How does a small protein hold on to a surface where oily and charged groups lie side by side? It has to cover the nonpolar side chains without stranding the nearby charges away from water or a partner. That was the problem posed by this site on a TOBE domain-containing protein from Dermacoccus, and the binder was a nanobody of 112 residues. Every structure and every effect on binding described here was computed, and none was measured.

The target sequence, possibly one domain of the protein, was: MAGHSGFIGSPAMNLFEVPIKDGKVLLGTSSIPMPTSANPKANRVTLGIRPEDLAPADEGLKVDVVMVEELGADAYVYGKTQADGEEYQVMARVDGRRPPKKGDTIFFAPKTDHIHLFDVETGERVND

The starting nanobody was: EVQLVESGGGLVQAGGSLRLSCVASGITSISDNMAWYRQPPGNERDWVATIRKGKIYYADSVKGRFTVSRDNAKNTLYLQMNSLEPEDTATYYCWDNERIIWGQGTLVTVSS

Co-folded model of the target and the binder:
């Protein structure tokens, strides 16, 4: 689709309400270390991950692909996933040369240095 | 078919206020997971705020100045923008995360 580079490269913020256990945020099969700057008040947090910070992997967040938007060098994958017993719609940016297809099941691993954390009750950011 | 239409953009002086509206059509209610994004001229679209199950999350750059609200009876999501700065100049987009639908955008220009 010609002409979409300026409008399609923008990241959505994927938000997941997920538990904290033993100093780690749990997303799918991934355990993400809490940044040293984070100070959550509870055993749960809202975890924000941009589409470019979800990378295809052998395990992690299991995503059932609903739609793929091919942009040339990149593609956006839109899918459904489960986190802590709740269904989420998720968006990920992947390499556009061999993108997944509608109906595929793939896994994503979060880039642990690029997470955003928010207090579940107040919405206040709890990490820098 | 479901459509999101933003309105309320325009030219405003720094320090001023605007309220943007995002009206959903083709559905009986807007989803529980809606967001606002903005695309400054020549830059990528950037996250502004999300409302999910009644909880609201803001990007650091707008927190304290912008307020999200919704009116379920009108199928409308609002963005109240106060204390506007020239850096807030952008096309603002409404996003329905559950339906995977972008609005068409409304331009906000903040002059010094």
């Amino acid at each position: 689709m010609a002409g979409h580079s300026g409008f399609i490269g923008s990241p959505a913020m994927n938000l997941f309400e997920v538990p904290i256990k033993d100093g780690k945020v749990l997303l799918g099969t991934s355990s993400i270390p809490m940044p040293t700057s984070a100070n959550p008040k509870a055993n749960r947090v809202t975890l924000g991950i941009r589409p470019e910070d979800l990378a295809p992997a052998d395990e992690g967040l299991k995503v059932d692909v609903v739609m793929v938007e091919e942009l040339g060098a990149d593609a956006y994958v839109y899918g459904k996933t489960q986190a802590d017993g709740e269904e989420y719609q998720v968006m990920a940016r992947v390499d556009g040369r061999r993108p997944p297809k509608k109906g595929d099941t793939i896994f994503f691993a979060p880039k642990t240095d690029h997470i955003h954390l928010f207090d579940v009750e107040t919405g206040e950011r709890v990490n820098d | 078919e479901v459509q999101l239409v933003e309105s309320g953009g325009g030219l405003v002086q720094a320090g001023g206020s605007l309220r943007l509206s995002c009206v959903a059509s083709g559905i009986t209610s807007i989803s529980d997971n809606m967001a606002w994004y903005r695309q400054p001229p020549g830059n990528e679209r950037d996250w502004v705020a999300t409302i999910r199950k009644g909880k609201i999350y803001y990007a650091d750059s707008v927190k304290g100045r912008f307020t999200v609200s919704r009116d379920n009876a009108k199928n409308t999501l609002y963005l109240q923008m106060n204390s506007l700065e020239p850096e807030d100049t952008a096309t603002y987009y409404c996003w329905d995360n559950e339906r995977i639908i972008w609005g068409q955008g409304t331009l906000v220009t903040v002059s010094s």

Residues are numbered sequentially along each chain, not by an antibody scheme. Each mutant was made from the best design so far and compared with it.

The first mutant carried Tyr57Thr, in the binder's CDR2 loop. The tyrosine lay against the target's Leu15, Thr46, Phe118 and Gly123 and formed a hydrogen bond with Thr46. Predicted binding was about the same, and the starting design was retained. Threonine reached only Leu15 and Phe118, which suggested that a short side chain could cover the important part of this nonpolar patch.

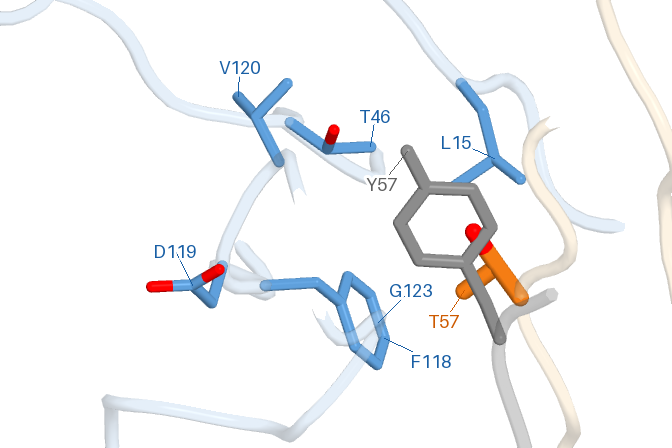
Tyr57Thr beside the target's Leu15, Thr46, Phe118 and Gly123, with the old side chain in gray, the new one in orange and target residues in blue. Throughout, dashed lines are the polar contacts of just the one model drawn; the text goes by what most predictions agree on, which may be fewer bonds.

Lys53His, also in CDR2, replaced a lysine that formed a salt bridge with the target's Glu86. The edit left predicted binding essentially unchanged and was set aside. Histidine, shorter and mostly uncharged, only grazed Glu86. The bridge may have been worth little, as is common for ion pairs exposed to water.

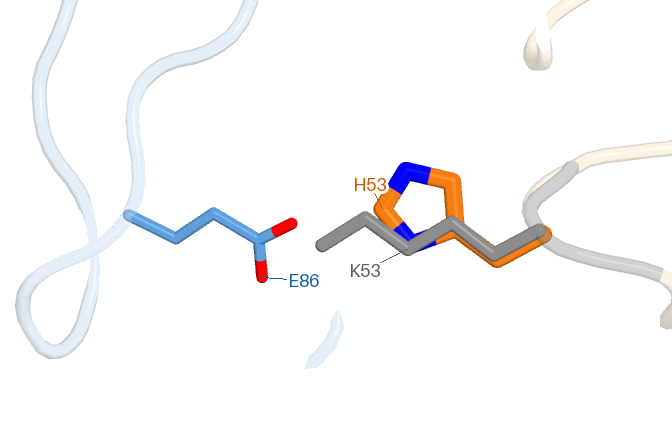
Lys53His with the target's Glu86.

Lys55Met altered another CDR2 lysine, which paired with the target's Glu17, leaned on Val120 and donated a hydrogen bond to that valine's backbone. Predicted binding held steady, so the lysine stayed. Methionine gave up those interactions and rested against Glu121 and Thr122 instead, perhaps making up in packing what it lost in charge pairing.

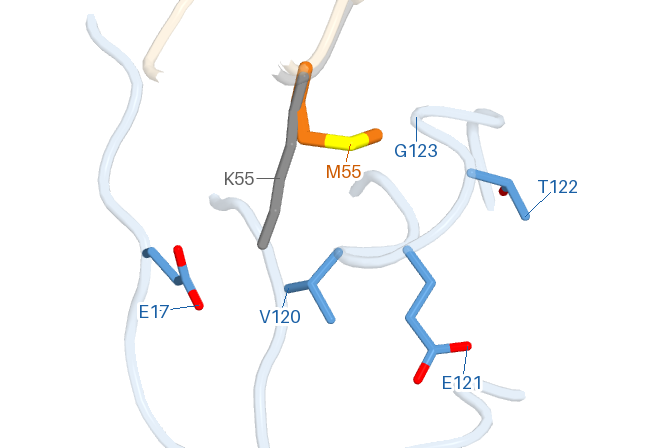
Lys55Met with the target's Glu17, Val120, Glu121 and Thr122.

Asn33Glu put a negative charge in the binder's CDR1, where the asparagine had no lasting contact with the target. The edit was predicted to boost binding, and this mutant became the best design so far. The glutamate found no consistent partner on the target either, so the contacts did not explain the gain. An indirect effect on the binder's own loops was one possibility.

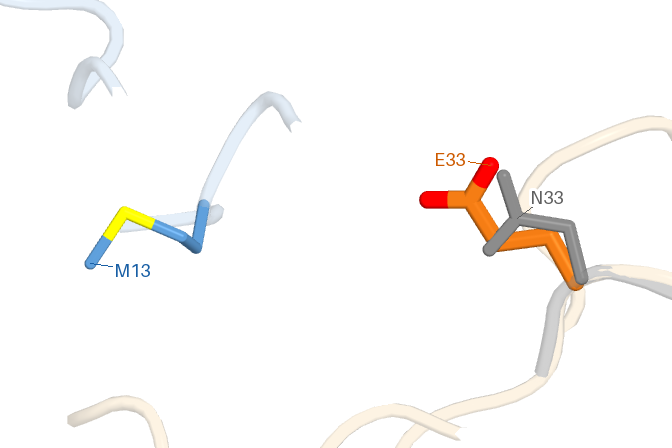
Asn33Glu with the target's Met13.

With Glu33 in place, Ile56Pro changed a CDR2 residue that only brushed the target's Thr122 and Gly123. Predicted binding was no different to speak of, and the edit was dropped. Proline brushed the same residues, although the binder's Lys55 no longer rested on the target's Val120. The loop apparently tolerated the backbone restriction that proline imposes.

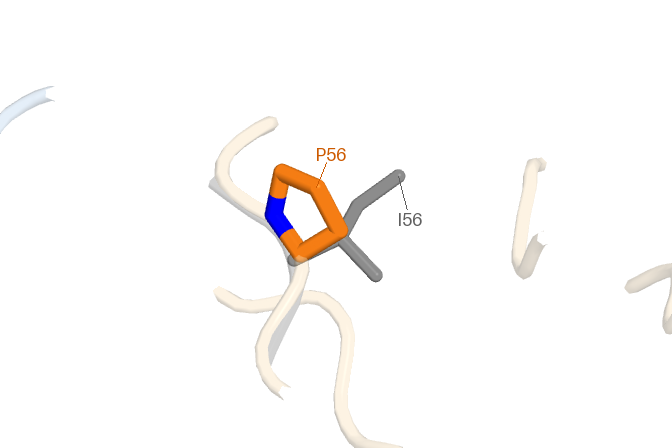
Ile56Pro, with no target residue near enough to be drawn.

Tyr57Asp returned to the binder tyrosine that covered the target's Leu15, Thr46, Phe118 and Gly123. Predicted binding was weaker, and the mutant was discarded. Aspartate kept no stable contact, and the nanobody adopted a different pose. A carboxylate is costly to pull out of water, and it probably suited neither the nonpolar patch nor the acidic residues around it.

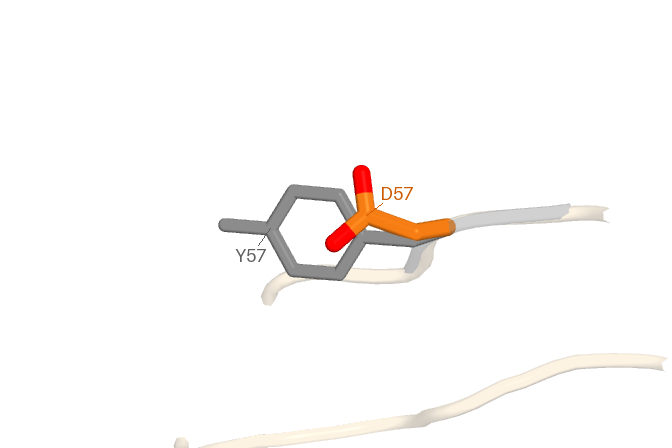
Tyr57Asp, with the old binder laid onto the new pose and no target residue close enough to be drawn.

Tyr57Trp put a larger ring system on that patch and removed the hydroxyl available to bond with the target's Thr46. It was predicted to diminish binding and was not kept. Tryptophan still touched Leu15, Thr46 and Phe118, but lost the hydrogen bond and the contact with Gly123. Elsewhere, the binder's Arg45 gained a hydrogen bond to the backbone of the target's Phe7. The indole may have been too bulky to sit well.

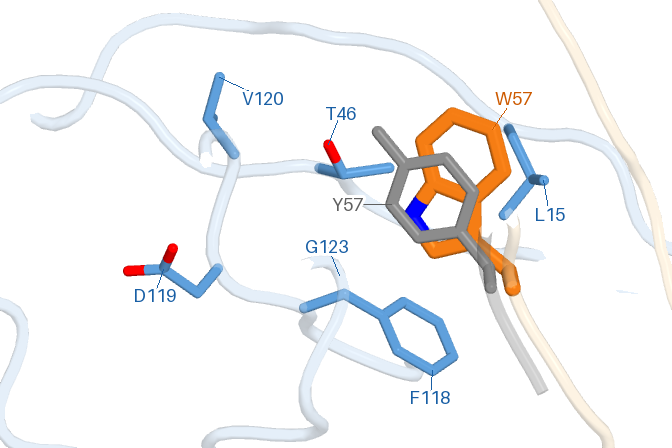
Tyr57Trp with the target's Leu15, Thr46, Phe118 and Gly123.

Tyr57Arg placed a long, positive side chain where the tyrosine met the target's Leu15, Thr46, Phe118 and Gly123. Predicted binding came out weaker, so tyrosine remained. Yet arginine preserved all of those contacts, including the hydrogen bond to Thr46, and added a bond to the backbone of Val120. The binder's Lys55 lost its hold on that valine, while its Arg52, Lys63 and Ile100 gained contacts. Burying a charge may have cost more than these interactions repaid.

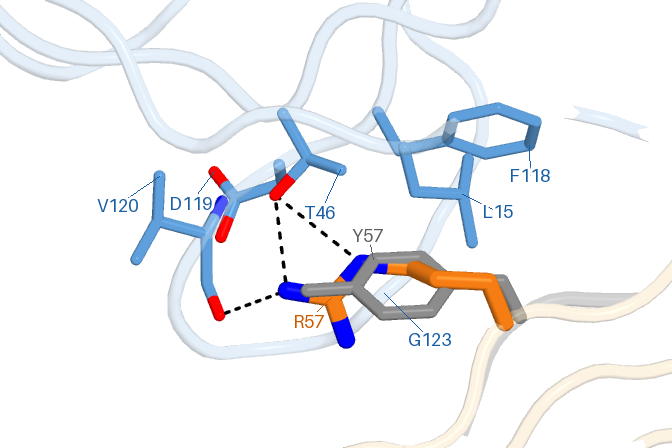
Tyr57Arg with the target's Leu15, Thr46, Phe118, Val120 and Gly123.

Arg52Tyr changed a CDR2 arginine that formed a salt bridge with the target's Glu86 and lay against Tyr88. This edit was predicted to diminish binding and was left behind. The new tyrosine touched Tyr88 and formed a hydrogen bond with it, but the salt bridge was gone and the pose shifted. The rigid ring may have fitted only by displacing the binder.

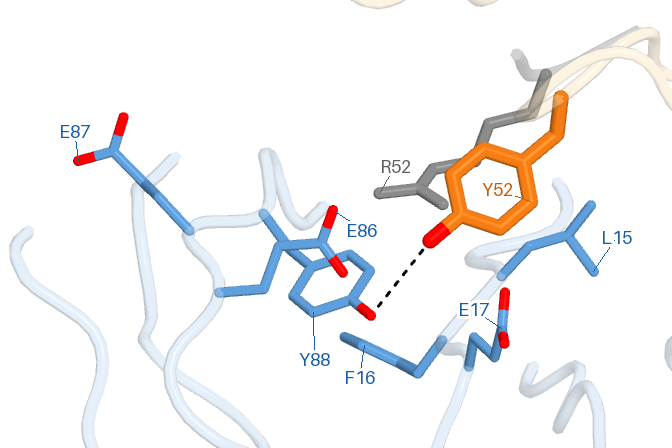
Arg52Tyr with the target's Leu15, Glu86 and Tyr88.

In CDR3, Ile100His replaced an isoleucine that sat against the target's Tyr78. The result was weaker predicted binding, and isoleucine was retained. Histidine still met Tyr78, while the binder's Lys63 lost its salt bridge with the target's Glu124. A polar imidazole was plausibly a poorer partner for the aromatic ring than a branched hydrocarbon.

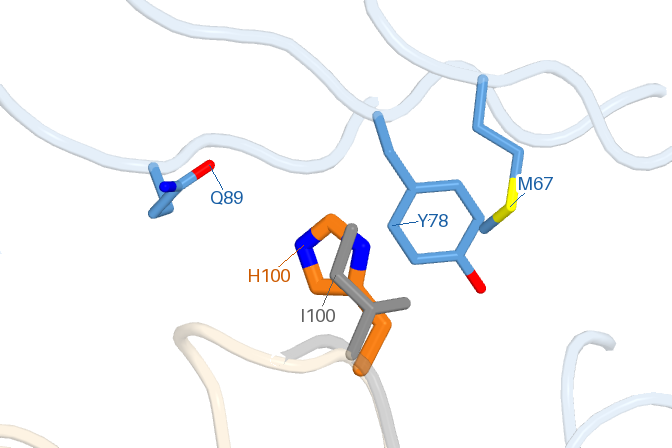
Ile100His with the target's Met67, Tyr78 and Gln89.

Lys55Arg preserved the positive charge of the binder residue that engaged the target's Glu17 and Val120. Predicted binding stayed about level, and the edit was not adopted. Arginine rested on Val120 without the salt bridge or the backbone hydrogen bond. Together with the methionine mutant, this suggested that neither polar interaction was essential.

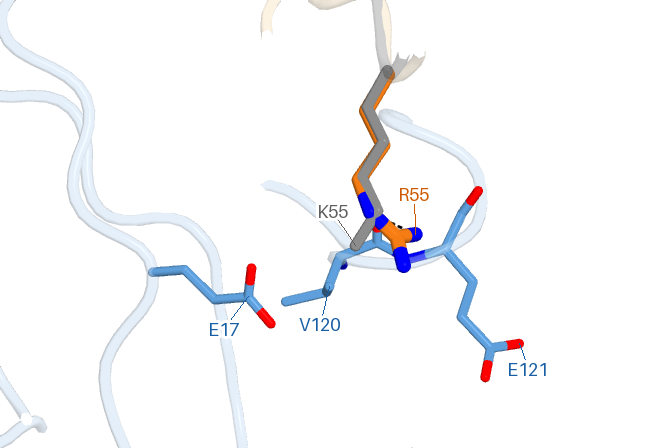
Lys55Arg with the target's Glu17, Val120 and Glu121.

Arg52Lys likewise conserved charge, at the binder position that contacted the target's Glu86 and Tyr88. Predicted binding was weaker than for the best design so far, which kept its arginine. Lysine left both partners and formed a hydrogen bond with the backbone of the target's Leu15. Its compact amine evidently did not stand in for arginine's broad, flat guanidinium group, and may have been poorly compensated in its new location.

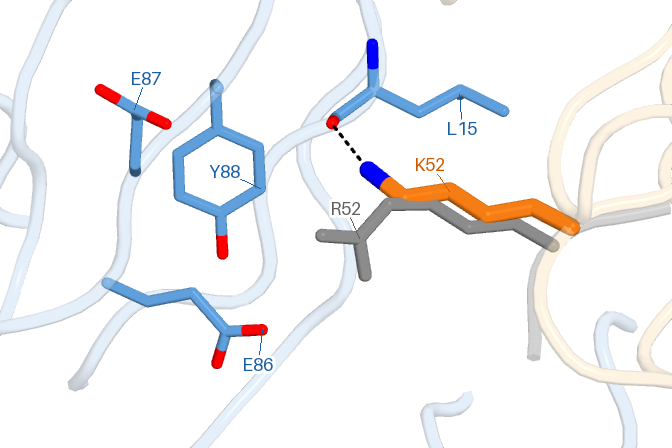
Arg52Lys with the target's Leu15, Glu86 and Tyr88.

Tyr57His brought a smaller, more polar ring to the binder site facing the target's Leu15, Thr46, Phe118 and Gly123. The edit was predicted to diminish binding and went no further. Histidine touched the same residues but made no hydrogen bond to Thr46. The binder's Lys55 lost its bond to the target's Val120 backbone and Lys63 its bridge to Glu124, while Ile100 gained contact with Met67. Unpaired ring nitrogens on a nonpolar surface were a possible penalty.

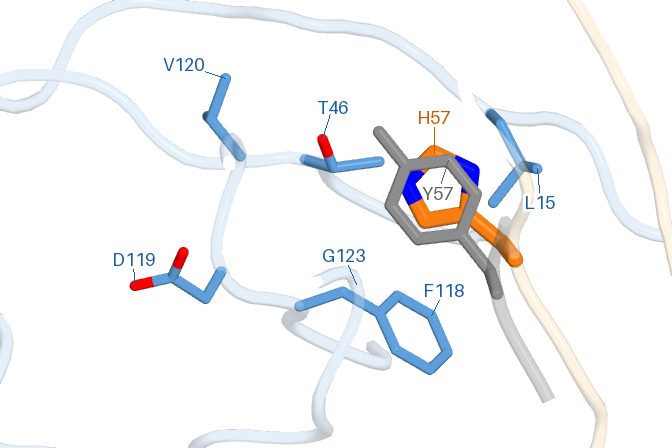
Tyr57His with the target's Leu15, Thr46, Phe118 and Gly123.

Arg52Leu removed the charge from the binder residue that paired with the target's Glu86 and leaned on Tyr88. Predicted binding was comparable, and the best design so far stood. Leucine settled against the target's Leu15 instead. Loss of the salt bridge alone therefore could not account for the tyrosine and lysine results. The position seemed to accept either arginine's pairing or a snug aliphatic contact.

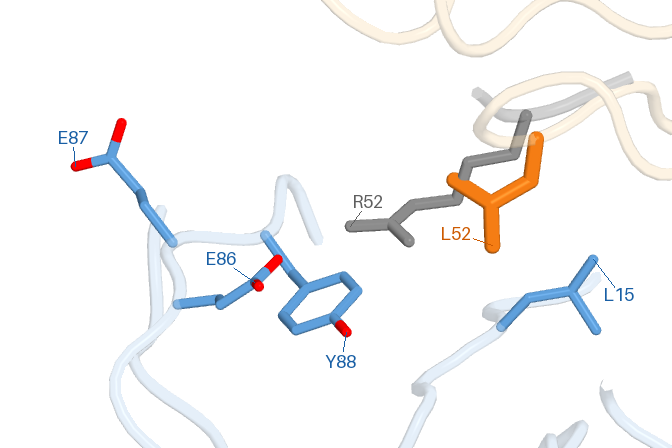
Arg52Leu with the target's Leu15, Glu86 and Tyr88.

Trp95Tyr shrank a CDR3 aromatic residue that had touched the target's Tyr78 at the start and lay against its Met91 in the best design so far. There was no real change in predicted binding, so tryptophan stayed. Tyrosine only skimmed Tyr78 and Met91, and the binder's Lys55 lost its hydrogen bond to the target's Val120 backbone. The large ring was apparently contributing little.

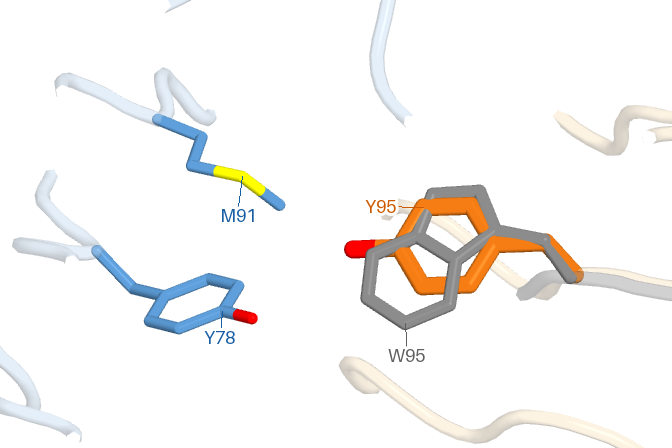
Trp95Tyr with the target's Tyr78 and Met91.

Tyr57Thr was then made in the binder carrying Glu33, again removing the ring that spanned the target's Leu15, Thr46, Phe118 and Gly123. Predicted binding was stronger, and this mutant became the best design so far. Threonine touched Leu15 and Phe118, as before. The binder's Tyr58 gained a main-chain hydrogen bond with the target's Gly123, and Arg52 gained a bond to the Glu87 backbone. In exchange, the binder lost the contact of Arg45 with Phe7, the bond from Lys55 to Val120 and the salt bridge from Asp60 to Arg125. The small side chain may have let the backbones approach more closely. Since the same edit had been neutral earlier, its benefit appeared to depend on Glu33, for reasons the contacts did not reveal.

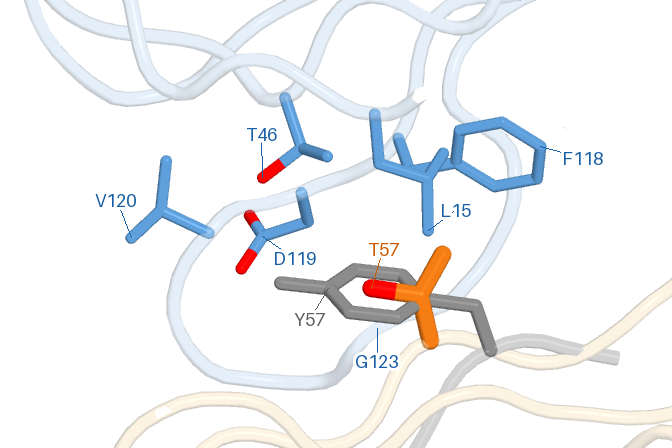
Tyr57Thr in the Glu33 binder, with the target's Leu15, Thr46, Phe118 and Gly123.

With Glu33 and Thr57 in place, Tyr58Thr changed the CDR2 residue whose main chain bonded to that of the target's Gly123. It was predicted to boost binding and was carried forward. The hydrogen bond persisted, and the binder's framework residue Trp102 came to rest on the target's Phe7. Threonine favors an extended backbone and may have steadied the pairing, though the local contacts alone did not explain the gain.

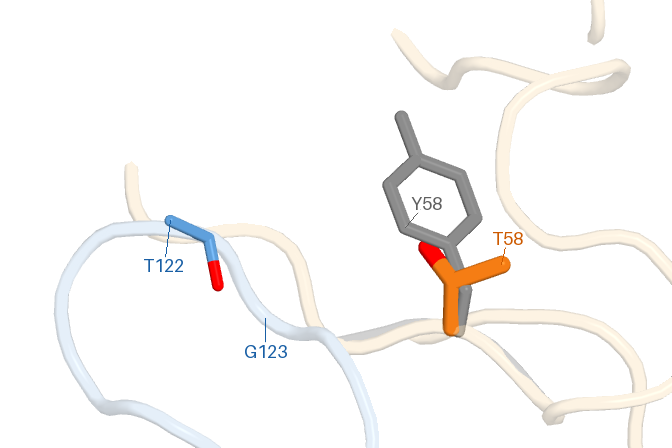
Tyr58Thr with the target's Thr122 and Gly123.

The best design overall combined Asn33Glu, Tyr57Thr and Tyr58Thr. Its predicted binding was far stronger than that of the starting nanobody, although confidence in the modelled interface was only moderate.

Its sequence was: EVQLVESGGGLVQAGGSLRLSCVASGITSISDEMAWYRQPPGNERDWVATIRKGKITTADSVKGRFTVSRDNAKNTLYLQMNSLEPEDTATYYCWDNERIIWGQGTLVTVSS

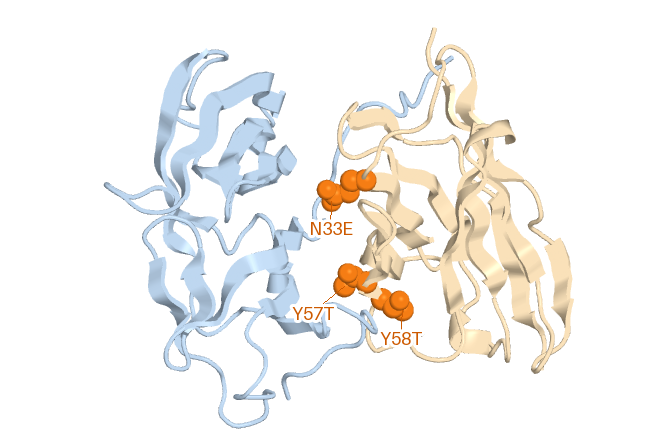
The whole final complex, with the target in pale blue, the binder in pale orange and the side chains that differ from the start as orange spheres.

The predictions favored a binder that covered the target's Met13, Leu15 and Phe118 with uncharged side chains, here Trp47, Thr50 and Thr57, and paired its main chain with the target's Gly123. Threonine was preferred at binder positions 57 and 58, together with glutamate at 33. Around this center, the binder's Tyr37 met Ala12 and the Met13 backbone, Asp46 paired with Arg50, Asn97 bonded to the Gln89 backbone and Trp102 lay on Phe7. These contacts were never tested by an edit.

At binder position 52, the predictions favored arginine reaching the target's Glu86, Glu87 and Tyr88, or equally leucine against Leu15. Position 100 did better with nonpolar isoleucine facing the target's Met67 and Tyr78, while positions 53, 55, 56 and 95 tolerated the substitutions tried. The choices to avoid, by these predictions, were a charged residue, histidine or tryptophan at 57, lysine or tyrosine at 52, and histidine at 100.